Side-chain edits in a minibinder designed against a Neisseria DUF4253 protein

The target was a DUF4253 domain-containing protein from Neisseria.

Target sequence, possibly a single domain of the protein: MLSTQAKQLMQQYKTQFMQDCAERAPKLTAFIQEILQGRHWGFSDENESFDQAVALIMEYEYQDFSVYGWLRNPNGGYLGDGIIDFPEECLPEFDADVEDEIYGLGQDENEEDEVWDAVDDFYSGLHEYFSHWFANCFRTAAQNTASTLPAYFSVHDTNSYTNLATMQEELCDDIAEKFGWTSFWQD

Starting sequence of the 68-residue minibinder: MTRRQKYRKLRNLLAQAKFEYHKIKAGDSEELRKKFFAVREEFKKLIRRSPNPKELDGFDEEFKDLLQ

Predicted starting complex, target first:
């Protein structure tokens, strides 16, 4: 049986994460407004400009919630000088080893499967919260700038993205077909 | 630099290298190749102070079409 202390630890971490997100949301929203207005992007090639962007693709790292993004042109190519890295002050931090801390509180080691399931559920809940929180900041920024730029968001190393306008998950192949691109990753 | 900051920078360099790689595949140029190899040099410098140098082998395998 999962201990009361283990449950309280995970709830405390969830609450702290949600509070951190809430405190950072104004900075994240402001940063997204700037990138939707074409700021922070580099265009050394005189034939490239923000007005050519047909999609914004964003990914985050599962382990630390860092986010980066890039622009796609009408042909599905990559637009501009490179990726954009979201500032650390815009994003929550999470760096605890929850499973080790649960056992450090005296959790029965014979309950390994129950602990594993509970920790997995905790991280799944954290990532679900993060994704909706990020999407809400994005949609607020899009409204504030009247931007209609299609935007997609997912954890790194996936074959699908969340459409931030609809909150529906779309396969990379279906996204490429929608835009008329030969392929999503140009492999 | 902390360990976390180092891993973040390595991941950003890899993401930038992928960006340059895909631009090269869409329209190769000497300017794009210089950008790619500059990113690779920064990646090499960062891992040189790492206890796990095999990270360069993974980088080079991913971009082997550009590397001789």
């Amino acid at each position: 049986m999962l201990s009361t202390q283990a449950k309280q630890l995970m709830q405390q971490y969830k609450t702290q994460f949600m509070q951190d997100c809430a405190e950072r949301a104004p900075k994240l929203t402001a940063f997204i407004q700037e990138i939707l207005q074409g700021r922070h992007w580099g265009f050394s090639d005189e034939n490239e400009s923000f007005d050519q962007a047909v999609a914004l693709i964003m990914e985050y790292e599962y382990q630390d919630f860092s986010v980066y993004g890039w622009l796609r042109n009408p042909n599905g190519g990559y637009l501009g000088d490179g990726i954009i890295d979201f500032p650390e002050e815009c994003l929550p931090e999470f760096d605890a080893d929850v499973e080790d801390e649960i056992y450090g509180l005296g959790q029965d080691e014979n309950e390994e499967d129950e602990v594993w399931d509970a920790v997995d559920d905790f991280y799944s809940g954290l990532h679900e919260y993060f994704s909706h929180w990020f999407a809400n900041c994005f949609r607020t920024a899009a409204q504030n700038t009247a931007s209609t730029l299609p935007a997609y968001f997912s954890v790194h190393d996936t074959n699908s993205y969340t459409n931030l306008a609809t909150m529906q998950e779309e396969l990379c192949d279906d996204i490429a077909e929608k835009f008329g691109w030969t392929s999503f990753w140009q492999d | 630099m902390t360990r976390r900051q180092k891993y973040r920078k390595l991941r950003n360099l890899l993401a930038q290298a992928k960006f340059e790689y895909h631009k090269i595949k869409a329209g190769d140029s000497e300017e794009l190749r210089k950008k790619f190899f500059a990113v690779r040099e920064e990646f090499k410098k960062l891992i040189r102070r790492s206890p796990n140098p095999k990270e360069l082998d993974g980088f080079d395998e991913e971009f082997k079409d550009l590397l001789q």

Binding was never measured, and every structure and outcome described here is a computed prediction.

In the first round, R11N/Q16S/H22Q was predicted to be deleterious relative to the starting design. All three edits lay on the binder's first helix, where Arg11 had formed a salt bridge with target Asp64, Gln16 had hydrogen-bonded to the backbone of target Asp81 and Ile83, and His22 had rested against target Tyr78 while bonding to the backbone of Trp185. The variant could not be placed reliably on the target, perhaps because asparagine lacks arginine's charge and serine lacks glutamine's reach.

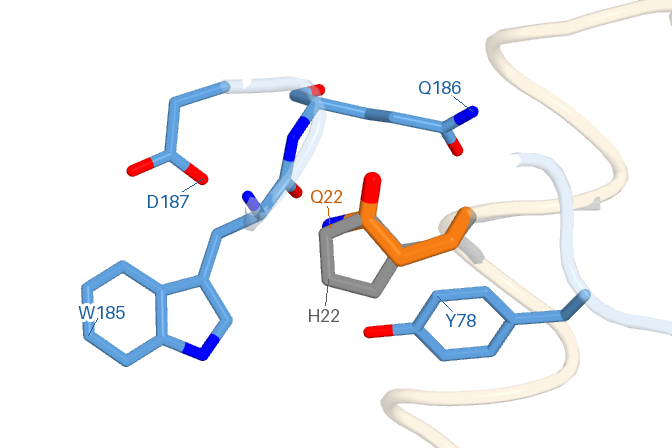
H22Q is overlaid on the earlier design's pose, with the old side chain in gray, the new one in orange, and target Tyr78, Trp185, Gln186 and Asp187 in blue. Only one of the repeated predictions is pictured each time, with dashes for its possible hydrogen bonds; the text counts only contacts that most of the models share.

The second round introduced Q16N/K18A/F19D, which was predicted to be damaging. Binder Phe19 had nestled against target Trp70, Tyr78 and the stretch from Gly80 to Ile83, whereas binder Lys18 had only grazed target His156. Aspartate would put a negative charge in a partly hydrophobic site that already held one, and the shorter Asn16 may have fallen short of the target backbone.

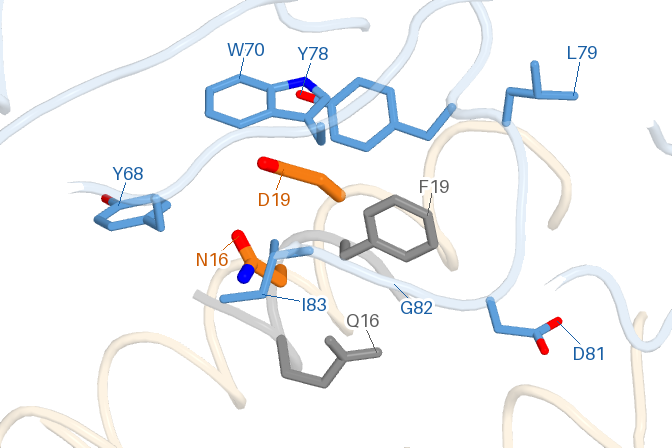
F19D and Q16N are shown with target Trp70, Tyr78, Asp81 and Ile83.

For R8P/E20D/K23E, in the third round, the predicted effect was deleterious. Binder Arg8 had paired with target Asp85 and Glu88 and bonded to the backbone of Phe86, while binder Lys23 had paired with target Glu48. Proline tends to disrupt a helix, and glutamate at position 23 would turn an attraction into a repulsion. Binder Glu20 had little contact to lose.

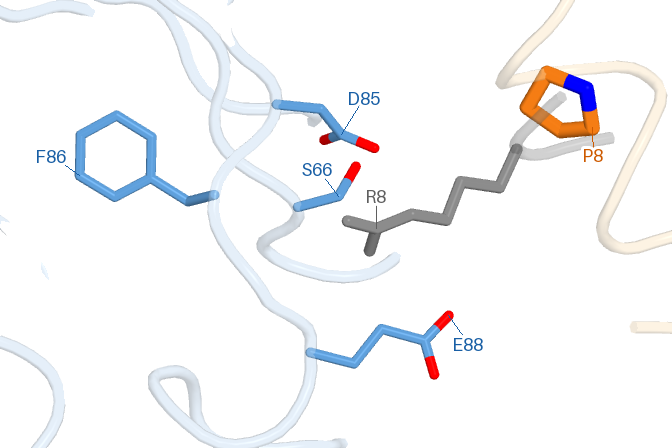
R8P is shown beside target Ser66, Asp85, Phe86 and Glu88.

Round four tested R4F/Q16F/H22I, a combination predicted to be damaging. Binder Arg4, near the start of the first helix, had leaned on target Asp95, an unlikely partner for phenylalanine. The hydrophobic side chains at positions 16 and 22 could not reproduce the earlier hydrogen bonds to the target backbone, which may have outweighed any added packing.

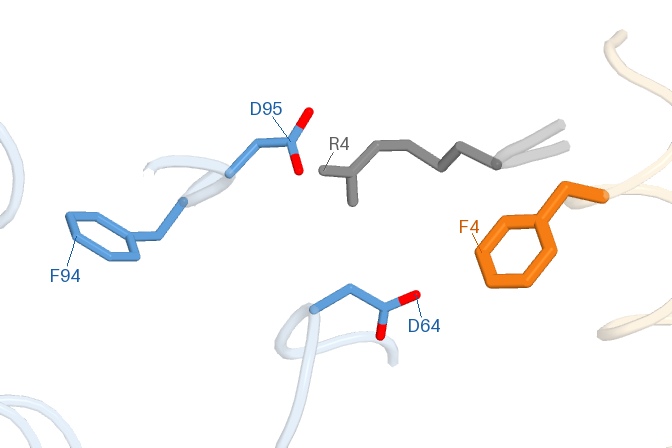
R4F appears with target Asp64, Phe94 and Asp95.

R4G/F19V/K23I followed in round five and was predicted to be deleterious. Valine would cover much less of the surface around target Trp70 and Tyr78 than binder Phe19 had, and isoleucine could form neither the salt bridge to target Glu48 nor the bond to the backbone of Gly80. Glycine may also have loosened the start of the helix.

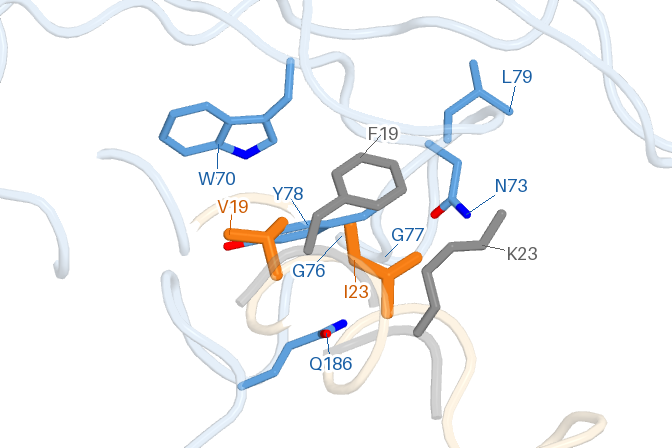
F19V and K23I are drawn with target Trp70, Tyr78 and Leu79.

In round six, the prediction for R4Y/R8N/F19Y was a damaging effect. Asparagine, short and neutral, was unlikely to link target Asp85 and Glu88 as binder Arg8 had. Tyrosine kept an aromatic ring at position 19, but the accompanying edits left it unclear whether the site could accept the added hydroxyl.

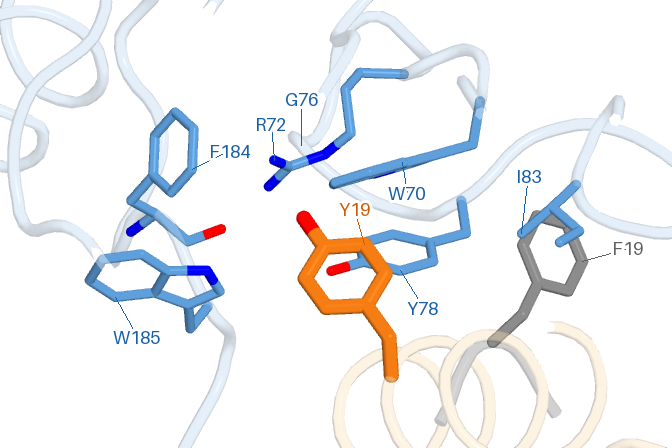
F19Y is shown among target Trp70, Tyr78, Ile83 and Trp185.

The seventh round, Q16K/F19E/V39I, was predicted to be deleterious. Glutamine can both donate and accept hydrogen bonds while lysine only donates, so Lys16 may have matched the target backbone less well. Glu19 would bring an acid close to target Asp81 in place of a ring. Val39, on the binder's second helix, had made no lasting contact with the target.

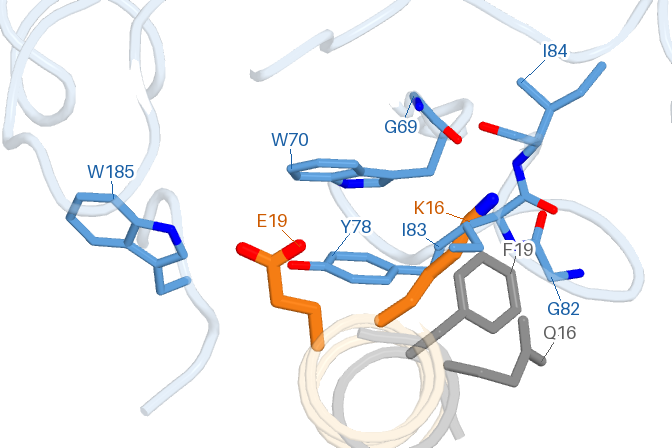
F19E and Q16K appear beside target Trp70, Tyr78, Gly82 and Ile83.

Round eight combined R11H/F19L/K23I and was predicted to be damaging. Histidine, shorter than arginine and mostly uncharged, was probably a poor substitute beside target Glu61 and Asp64. Leucine kept position 19 hydrophobic but gave up the flat ring, and Ile23 again removed the charge facing target Glu48.

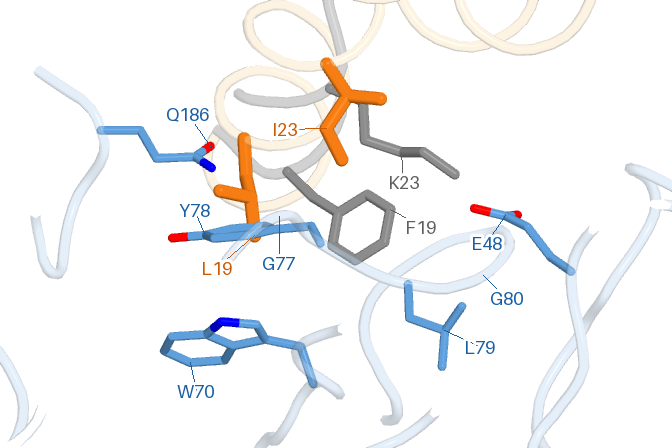
F19L and K23I are shown with target Glu48, Trp70, Tyr78 and Gly80.

The edits of round nine, R8S/R11A/H22S, were predicted to be deleterious. Small side chains replaced the binder arginines that had reached target Asp64, Asp85 and Glu88, as well as the histidine beside target Tyr78. Binder Phe19 was untouched, which suggested that its packing could not sustain the interface without these neighbors.

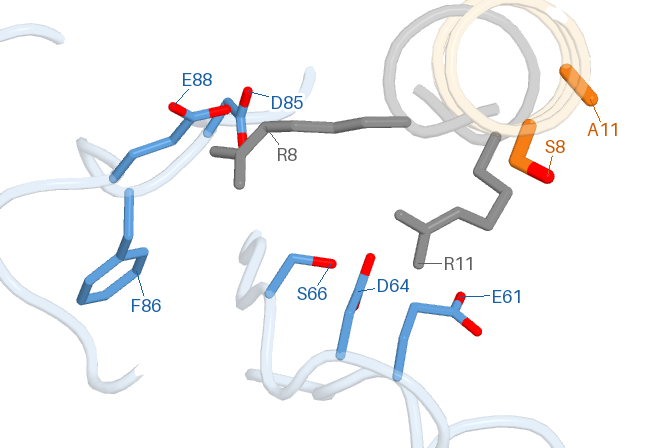
R8S and R11A are drawn with target Glu61, Asp64, Asp85 and Glu88.

With R11V/F19S/K23E, round ten produced a variant in which the changes were predicted to be damaging, so the starting design remained the best design so far. The likely costs were the salt bridge to target Asp64, the ring packing against target Trp70 and Tyr78, and a new repulsion from target Glu48, although their shares could not be separated.

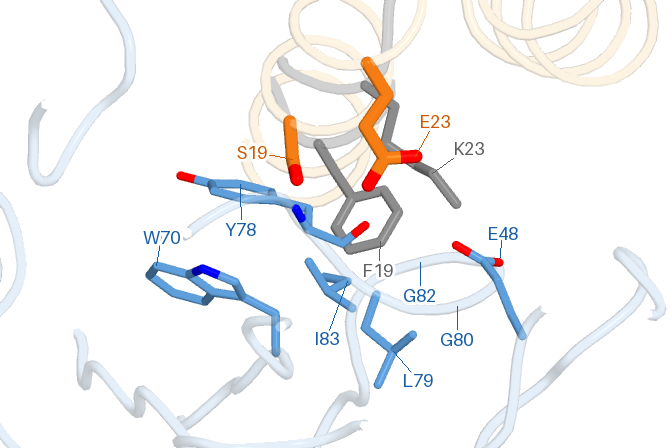
F19S and K23E appear with target Glu48, Trp70, Tyr78 and Ile83.

In round eleven, N12I/K18E/E20L was predicted to be strongly beneficial. Binder Asn12 had hydrogen-bonded to target Asp85, whereas Ile12 packed against both that residue and target Tyr68. Binder positions 18 and 20 only brushed target His156 and Asp81, respectively, before and after, while binder Lys23 gained packing against target Tyr78. Covering the Tyr68 ring with a hydrophobic side chain was a plausible source of the gain, but no variant isolated it. All three edits were carried forward in the best design so far.

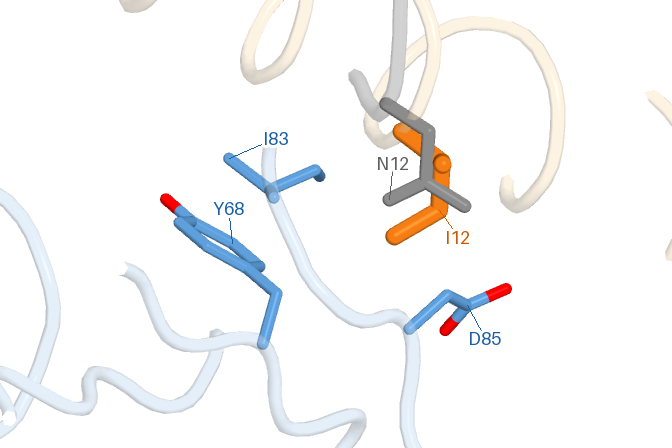
N12I is shown with target Tyr68, Ile83 and Asp85.

Applied to that design in round twelve, E18L/F19V/H22L was predicted to be severely damaging. No dependable binding arrangement emerged. Binder Glu18 had been peripheral, but Phe19 and His22 had both lain against target Tyr78. Removing both rings, along with the histidine's bond to the backbone of target Trp185, probably undermined this end of the interface.

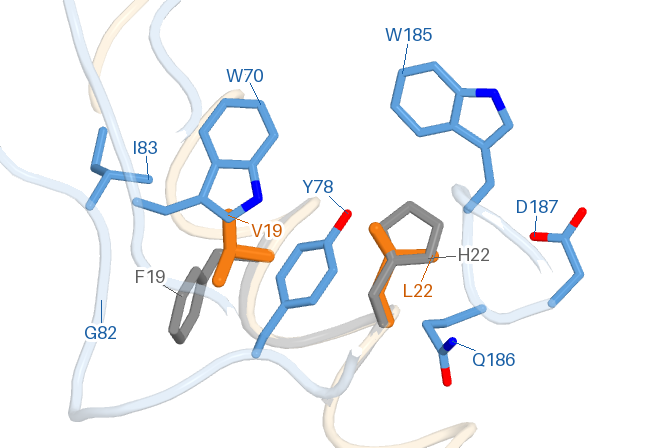
F19V and H22L are drawn beside target Trp70, Tyr78, Ile83 and Trp185.

Round thirteen brought R8P/Q16D/E18I, predicted to be highly deleterious. Proline would again strain the helix and remove the links from binder Arg8 to target Ser66, Asp85, Phe86 and Glu88. Aspartate at position 16 would lose glutamine's hydrogen-bond donor and set a negative charge near target Asp81.

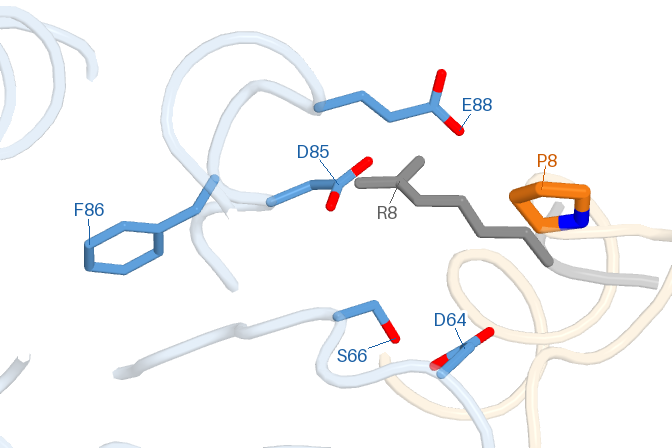
R8P appears with target Asp64, Ser66, Asp85, Phe86 and Glu88.

The predicted effect of F19L/L20R/K23R, in round fourteen, was strongly damaging. Position 19 stayed hydrophobic and position 23 stayed positive, yet the binder's placement became uncertain. The site around target Trp70 may need a flat ring, and arginine may not fit where binder Lys23 had reached target Glu48 and the backbone of Tyr78 and Gly80. A contribution from Arg20, at the edge of the interface, could not be excluded.

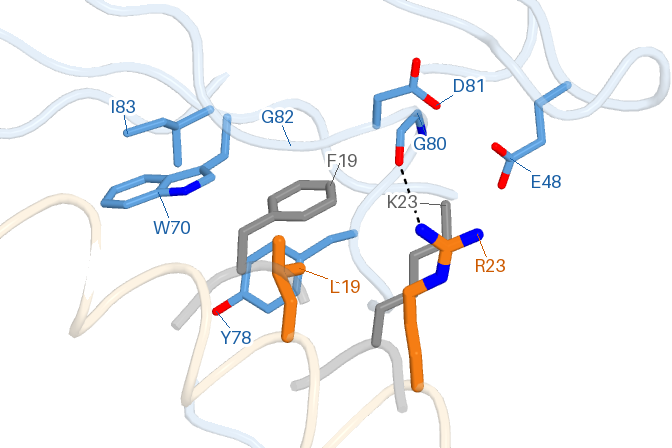
F19L and K23R are shown with target Glu48, Trp70, Tyr78 and Asp81.

R8K/I12V/A15E, examined in round fifteen, was predicted to be severely deleterious. Lysine kept the charge of binder Arg8 but lacked its broad hydrogen-bonding head, and valine offered target Tyr68 less surface than Ile12 had. Binder Ala15 had also sat against that ring, where a larger, charged glutamate may have had no room.

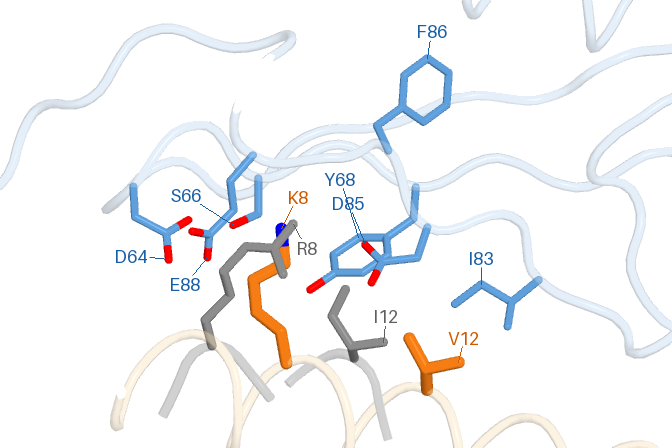
R8K and I12V are drawn with target Tyr68, Asp85, Phe86 and Glu88.

Round sixteen introduced R49E/N52E/P53F, which was predicted to be advantageous. Binder position 49 lay on the second helix and positions 52 and 53 in a loop, and none engaged the target consistently before or after. Elsewhere, binder Tyr7 gained a hydrogen bond to target Gln63, and binder Arg11 a salt bridge to target Glu61. The effect may have been indirect, as contacts at the edited positions did not explain it. This variant became the best design so far.

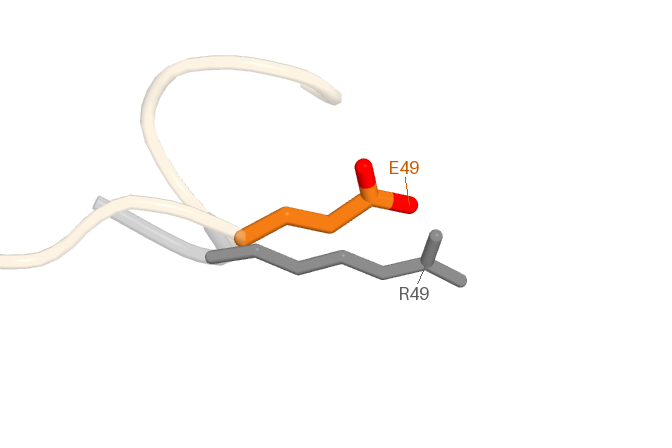
R49E is shown with no target residue near enough to be drawn.

In round seventeen, R11G/F19N/K23N was predicted to be highly damaging and was not retained. Glycine removed the side chain that had paired with target Glu61 and Asp64, while the asparagines replaced the ring beside target Trp70 and the charge facing target Glu48. Together these losses probably explained why no credible complex was obtained.

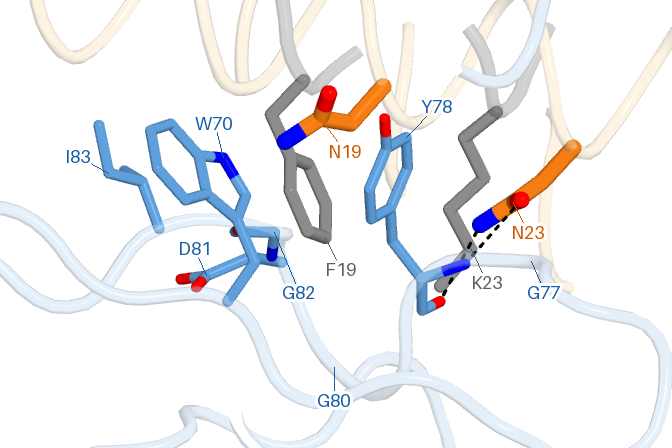
F19N and K23N appear with target Trp70, Tyr78, Gly80 and Asp81.

The best design overall came from round sixteen. It carried N12I/K18E/E20L/R49E/N52E/P53F, a set predicted to be strongly beneficial relative to the start, and its interface was modelled with confidence.

Its sequence was: MTRRQKYRKLRILLAQAEFLYHKIKAGDSEELRKKFFAVREEFKKLIRESPEFKELDGFDEEFKDLLQ

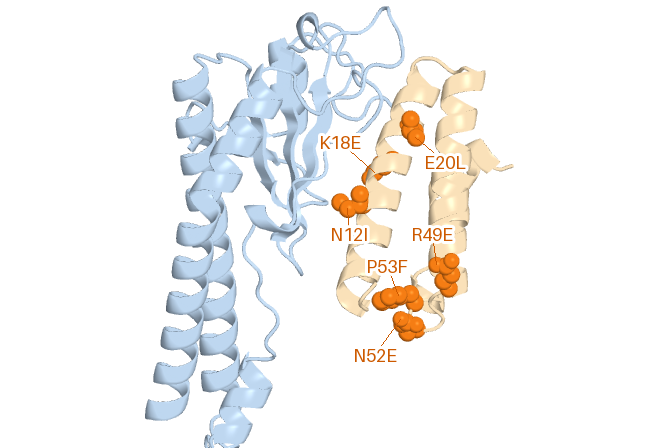
The whole final complex is shown with the target in pale blue, the binder in pale orange, and the side chains that differ from the start as orange spheres.

Taken together, the predictions favored a binder helix with a hydrophobic center and positive charges on either side, although the grouping of edits made each positional preference an inference. At the center, they favored isoleucine at position 12 and a small alanine at 15 against target Tyr68, and phenylalanine at 19 against target Trp70, Tyr78 and Gly80 to Ile83. Binder Gln16 supplied an amide for the target backbone, and His22 a hydrogen-bonding ring for target Tyr78, Trp185 and Asp187.

Around this center, the favored side chains were long and basic. Binder Arg4 met target Glu93, Arg8 met target Asp85 and Glu88, Arg11 met target Glu61 and Asp64, Lys23 met target Glu48, and Lys35, from the second helix, met target Asp81. The placement of charge seemed to matter more than its total, since the improved designs gained glutamates at binder positions 18, 49 and 52, away from the main contacts. The predictions disfavored variants that put proline in the first helix, placed acids at positions 15, 16, 19 or 23, shortened Arg8 or Arg11, or replaced Phe19 or Lys23, even with chemically similar residues.